# Substitutions in a minibinder against a stress-response A/B barrel protein

The starting design was an 86-residue minibinder that rested its second and third helices against a stress-response A/B barrel domain-containing protein from Betaproteobacteria. All structures and effects described here were computed, with predicted complexes assessed at their interface, and none was measured.

Target: MFVHLVLIRLKTGITRADPRVPAWEAKFAALKHECAGIVRFECGWNVTDRPIAYDFGIDMAFATHADLVAYGPHPAHQEVVALLREIAEWVICDYEAPDA

Starting design: GYSERQRRLLERLARLKEEFKRLVEELPEGEPLPEELIDYMEAFGEAAYEAMKDPELKAEREGFWEEFKRIIYEFVERQERRRARQ

The site comprised two target helices joined by a loop at P73 and H74. From binder helix 2, M41, A48, Y49 and M52 lay along target V69, P73, P75, Q78 and E79. From helix 3, W65, F68, I72, Y73 and V76 covered the target from H65 to P75, while Y73 and E80 supplied hydrogen bonds. Each mutant was compared with the parent sequence, the best design up to that point.

## M to Q at position 52, R to S at position 83

Binder M52 packed against target E79, and R83 grazed target E96. Predicted binding was about the same. Q52 only brushed target P75, A76 and E79, S83 made no lasting contact, and binder F68 left target P73. The lost contacts seemed to matter little here, and the parent was retained.

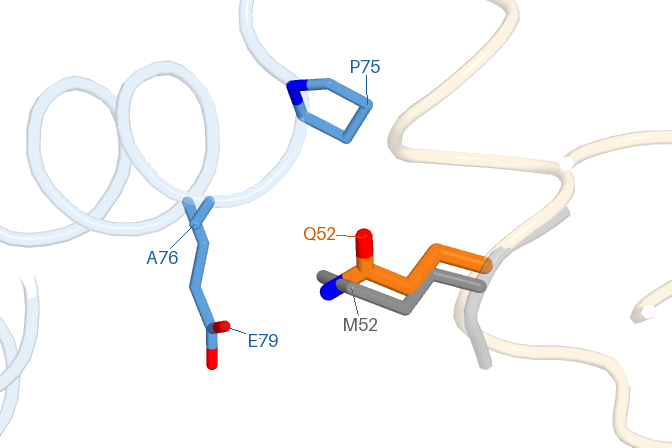
M to Q at position 52 beside target P75, A76 and E79, with the old side chain gray, the new one orange and target residues blue. Here and below, any dashes link polar atoms that lie close in one sampled model; the text goes by what most predictions agree on, which may be fewer bonds.

## G to S at position 45, I to M at position 72

Binder G45 lightly touched target P73 and Q78, while I72 sat on V69 and A70. This mutant came out far behind in the prediction. No reliable binding arrangement emerged, so contacts could not explain the loss.

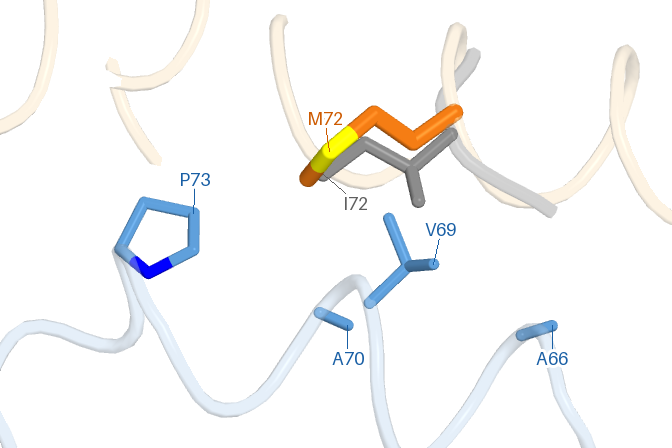
I to M at position 72, with target A66, V69, A70 and P73.

## V to L at position 76, R to E at position 83

Binder V76 nestled against target H65, A66 and V69, and R83 barely reached E96. Predicted binding was much weaker, and the binder could not be placed with confidence. Crowding by leucine or repulsion between glutamates may have contributed.

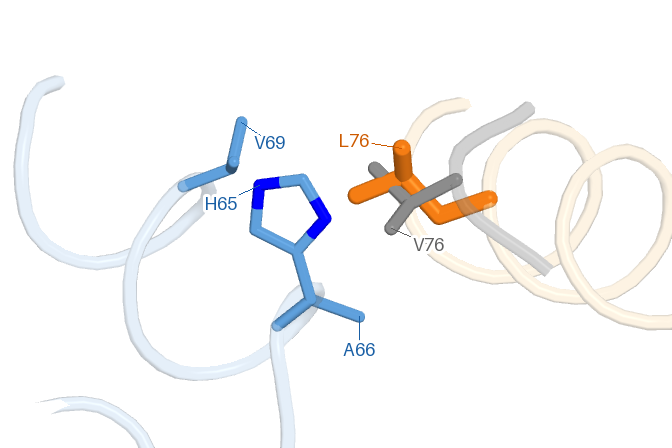
V to L at position 76, with target H65, A66 and V69.

## Y to E at position 73

Binder Y73 covered target A66 and A70 and hydrogen-bonded to D67. The substitution left the mutant far behind in the prediction, without a dependable model of the complex. Glutamate probably both uncovered the alanines and brought negative charge near an aspartate.

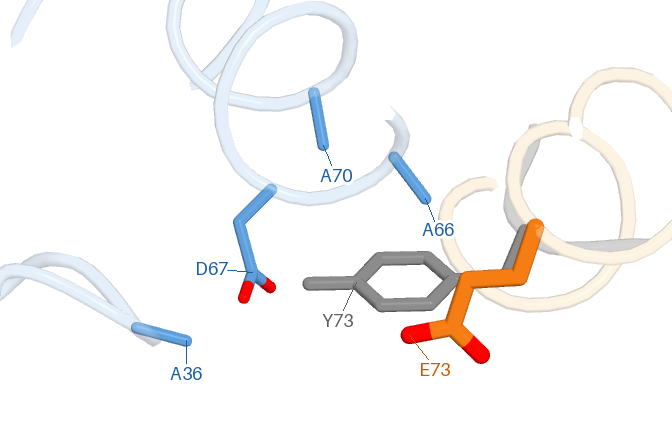
Y to E at position 73, with target A36, A66, D67 and A70.

## R to H at position 83

Binder R83 had only marginal contact with target E96. Predicted binding was essentially unchanged, and the parent was kept. H83 made no persistent target contact, suggesting that the arginine was dispensable.

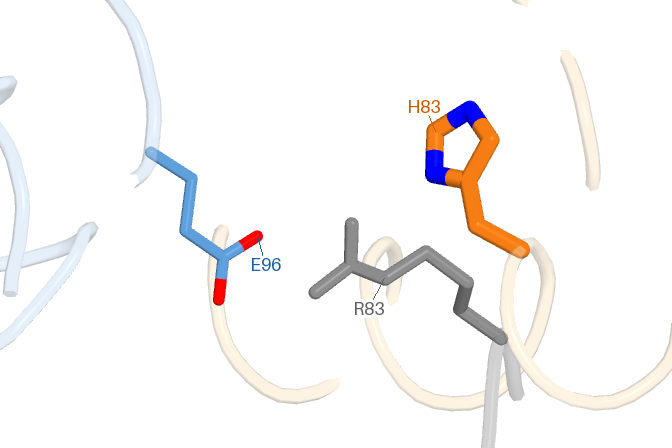
R to H at position 83, with target E96.

## I to M at position 72

Binder I72, which rested on target V69 and A70, was now replaced alone. Predicted binding was far weaker. M72 lay on target A70 and P73 instead, while binder M41 and F68 lost target P73 and binder A48 lost P75. The longer, unbranched side chain apparently disturbed neighbouring packing, which could also account for the earlier double mutant.

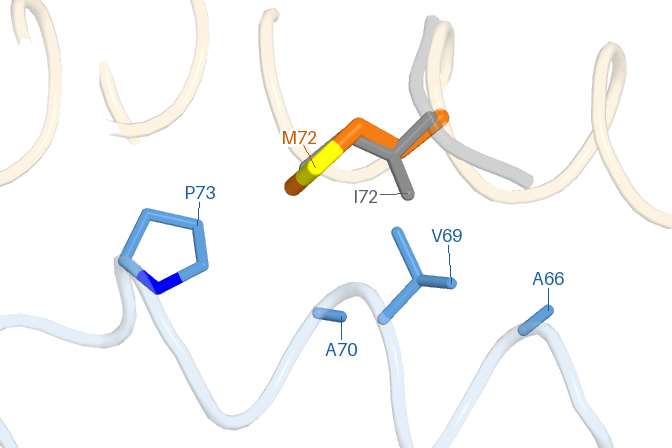
I to M at position 72, with target A66, V69, A70 and P73.

## Y to R at position 49, R to Q at position 61

Binder Y49 lay against target Q78 and E79, and R61 skimmed P75. The pair came out ahead in the prediction and became the parent sequence. R49 kept both contacts and added a salt bridge to target E79, although binder M52 no longer packed on that residue. Q61 still only skimmed target P75. The charge pairing may have helped, but neither substitution was tested alone.

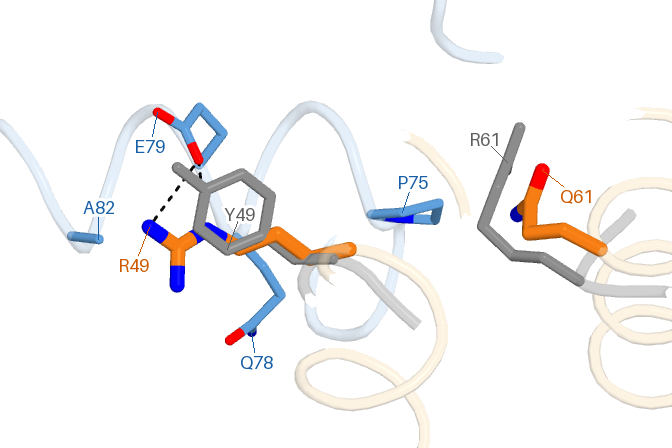
Y to R at position 49 and R to Q at position 61, with target P75, Q78, E79 and A82.

## M to F at position 41

Binder M41 packed against target V69 and P73. With phenylalanine, predicted binding was much weaker. F41 kept both partners and binder I72 gained target P73, but binder R49 lost Q78 and its salt bridge, and binder E80 lost packing on H65. The rigid ring may have shifted the binder across the site.

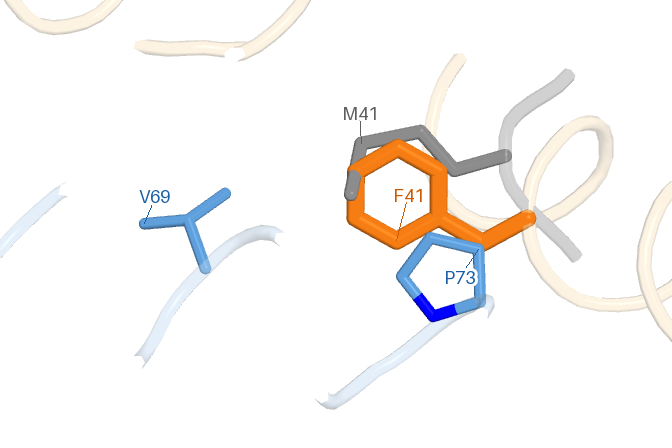
M to F at position 41, with target V69 and P73.

## M to Y at position 41

Tyrosine next replaced the same methionine on target V69 and P73. The mutant fell far behind in the prediction. Y41 touched target G72 and P73 and no longer packed on V69. Both aromatic substitutions suggested that this space suited a slender, flexible side chain.

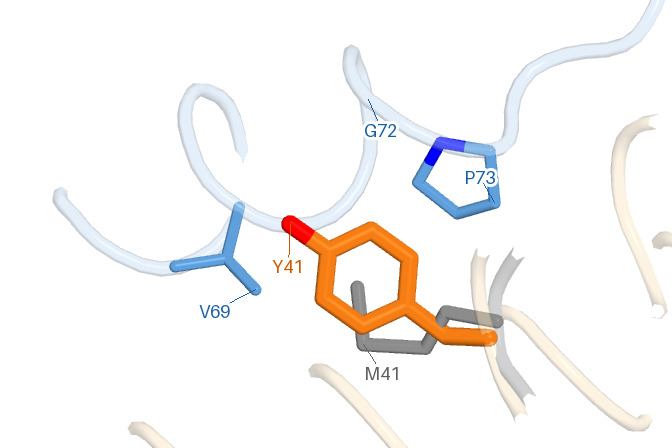
M to Y at position 41, with target V69, G72 and P73.

## P to E at position 32, R to M at position 49

Binder P32, in a loop, had no regular target contact, while R49 packed on target Q78 and E79 and formed the salt bridge. Predicted binding was stronger, and both substitutions were carried forward. M49 kept the packing without the charge pair, so the salt bridge was not essential. E32 stayed clear of the target, but neighbouring L33 reached target V69. Either substitution could have produced the gain.

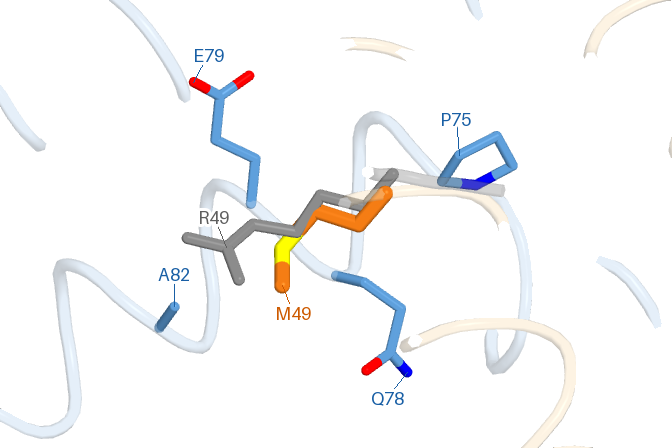
R to M at position 49, with target P75, Q78, E79 and A82.

## F to Q at position 68

Binder F68 leaned on target P73. Glutamine put the mutant behind in the prediction. Q68 made no sustained target contact, and binder L33 lost target V69. A polar amide was probably a poor replacement for an aromatic face against proline.

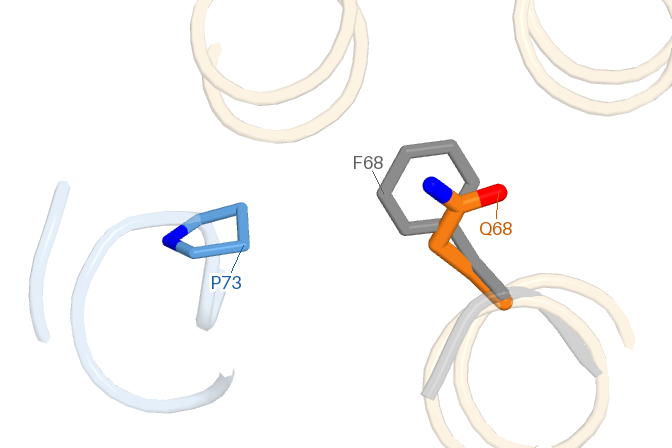
F to Q at position 68, with target P73.

## I to F at position 72

Phenylalanine replaced binder I72 over target V69 and A70. Predicted binding was far weaker. F72 added target A66 and binder L33 reached target H65, but binder A48, M52 and Y73 lost packing on target P75, A76 and D67, respectively. Like methionine, the ring seemed to fit at its neighbours' expense.

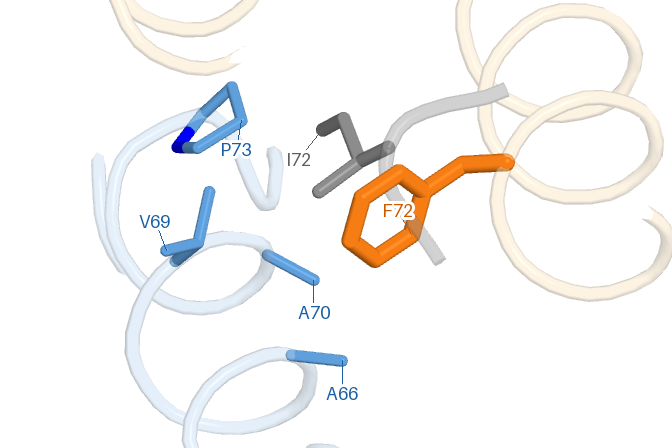
I to F at position 72, with target A66, V69, A70 and P73.

## K to E at position 69, E to R at position 80

Binder K69 grazed target A70, and E80 hydrogen-bonded to target H65. The two charge reversals came out behind in the prediction. E69 brushed target A36 and A70, while R80 formed a salt bridge with target E96 in place of the hydrogen bond. The new ion pair apparently did not offset the other changes.

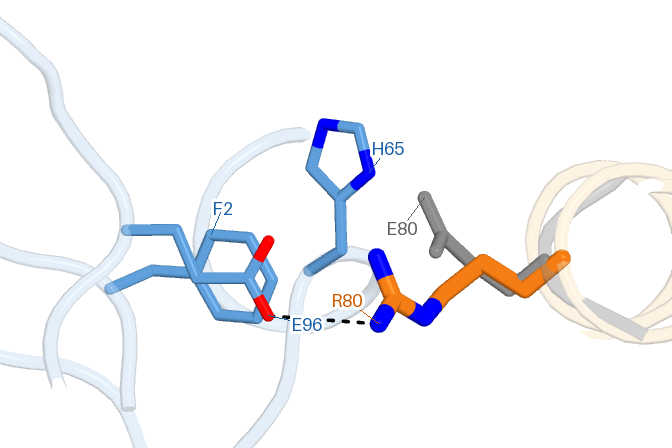
E to R at position 80, with target F2, H65 and E96.

## K to M at position 69, I to V at position 72

Binder K69 just touched target A70, and I72 covered V69 and A70. Predicted binding was much weaker, with no trustworthy placement of the binder. Valine may have underfilled the space, though its effect was not separated from that of M69.

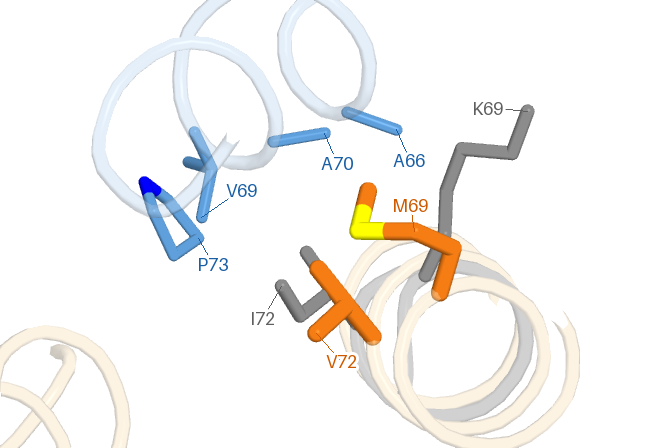
I to V at position 72 and K to M at position 69, with target A66, V69, A70 and P73.

## W to Y at position 65

Binder W65 spanned target A70, P73, H74 and P75. Tyrosine came out ahead in the prediction, giving a new parent sequence. Y65 kept the packing on target P73 through P75 and hydrogen-bonded to the backbone of A70. Binder K69 also settled onto A70, while L33 left target V69. The hydroxyl probably added a polar anchor while the ring preserved coverage.

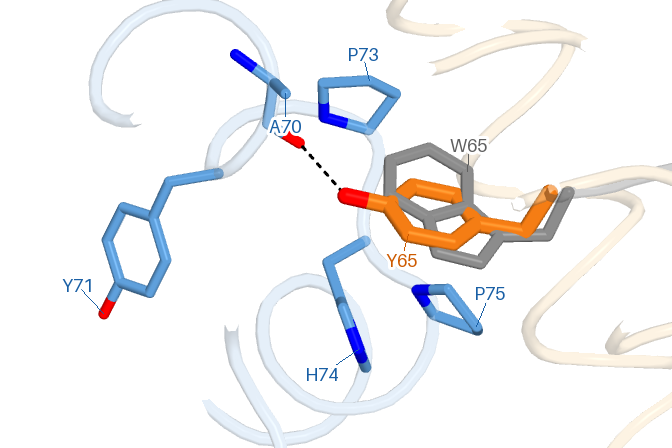
W to Y at position 65, with target A70, Y71, P73, H74 and P75.

## Y to F at position 65, V to L at position 76

Binder Y65 bonded to the target A70 backbone and covered P73 through P75, while V76 contacted target H65, A66 and V69. Predicted binding was far weaker. Both new residues kept their packing partners, but F65 lacked the hydrogen bond, and binder Y73 lost packing on target D67. The missing hydroxyl, the larger leucine or both could have been responsible.

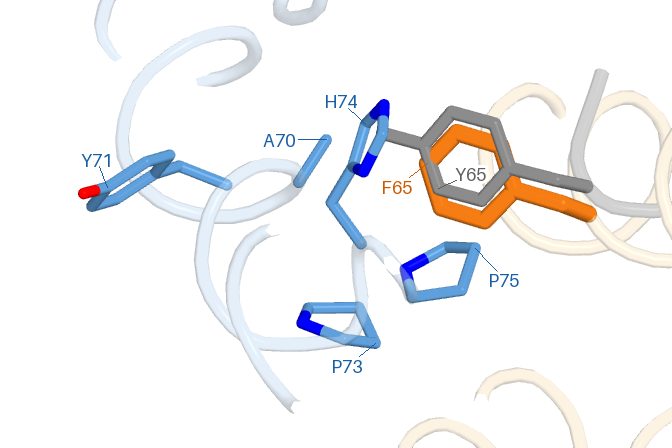
Y to F at position 65, with target A70, Y71, P73, H74 and P75.

## The final design

The best design carried P to E at position 32, Y to M at position 49, R to Q at position 61 and W to Y at position 65. Its predicted binding was far stronger than that of the starting design, and its interface was modelled with confidence.

Final design: GYSERQRRLLERLARLKEEFKRLVEELPEGEELPEELIDYMEAFGEAAMEAMKDPELKAEQEGFYEEFKRIIYEFVERQERRRARQ

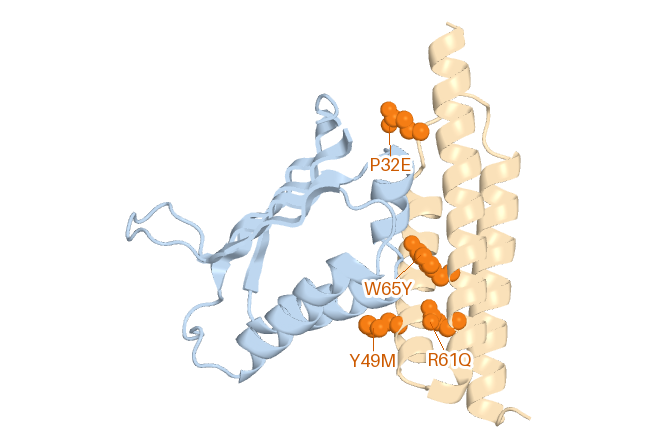
The whole final complex, with the target pale blue, the binder pale orange and side chains differing from the start as orange spheres.

## What the predictions favored

The predictions favored closely fitted nonpolar side chains over target V69, A70 and P73: flexible methionine at binder position 41, phenylalanine at 68 and isoleucine at 72, with valine beside them at 76. Tyrosines at binder positions 65 and 73 combined packing with hydrogen bonds to the target A70 backbone and D67, respectively. Binder A48, M49 and M52 covered the target helix from P75 to E79 without needing a salt bridge, and position 83 tolerated change.

Substitutions to avoid, according to the predictions, were aromatic rings at binder position 41, methionine or phenylalanine at 72, glutamine at 68 and glutamate at 73. Leucine at 76, valine at 72 and charge reversals at 69 and 80 were also disfavored, but only in double mutants, so their individual effects remained uncertain.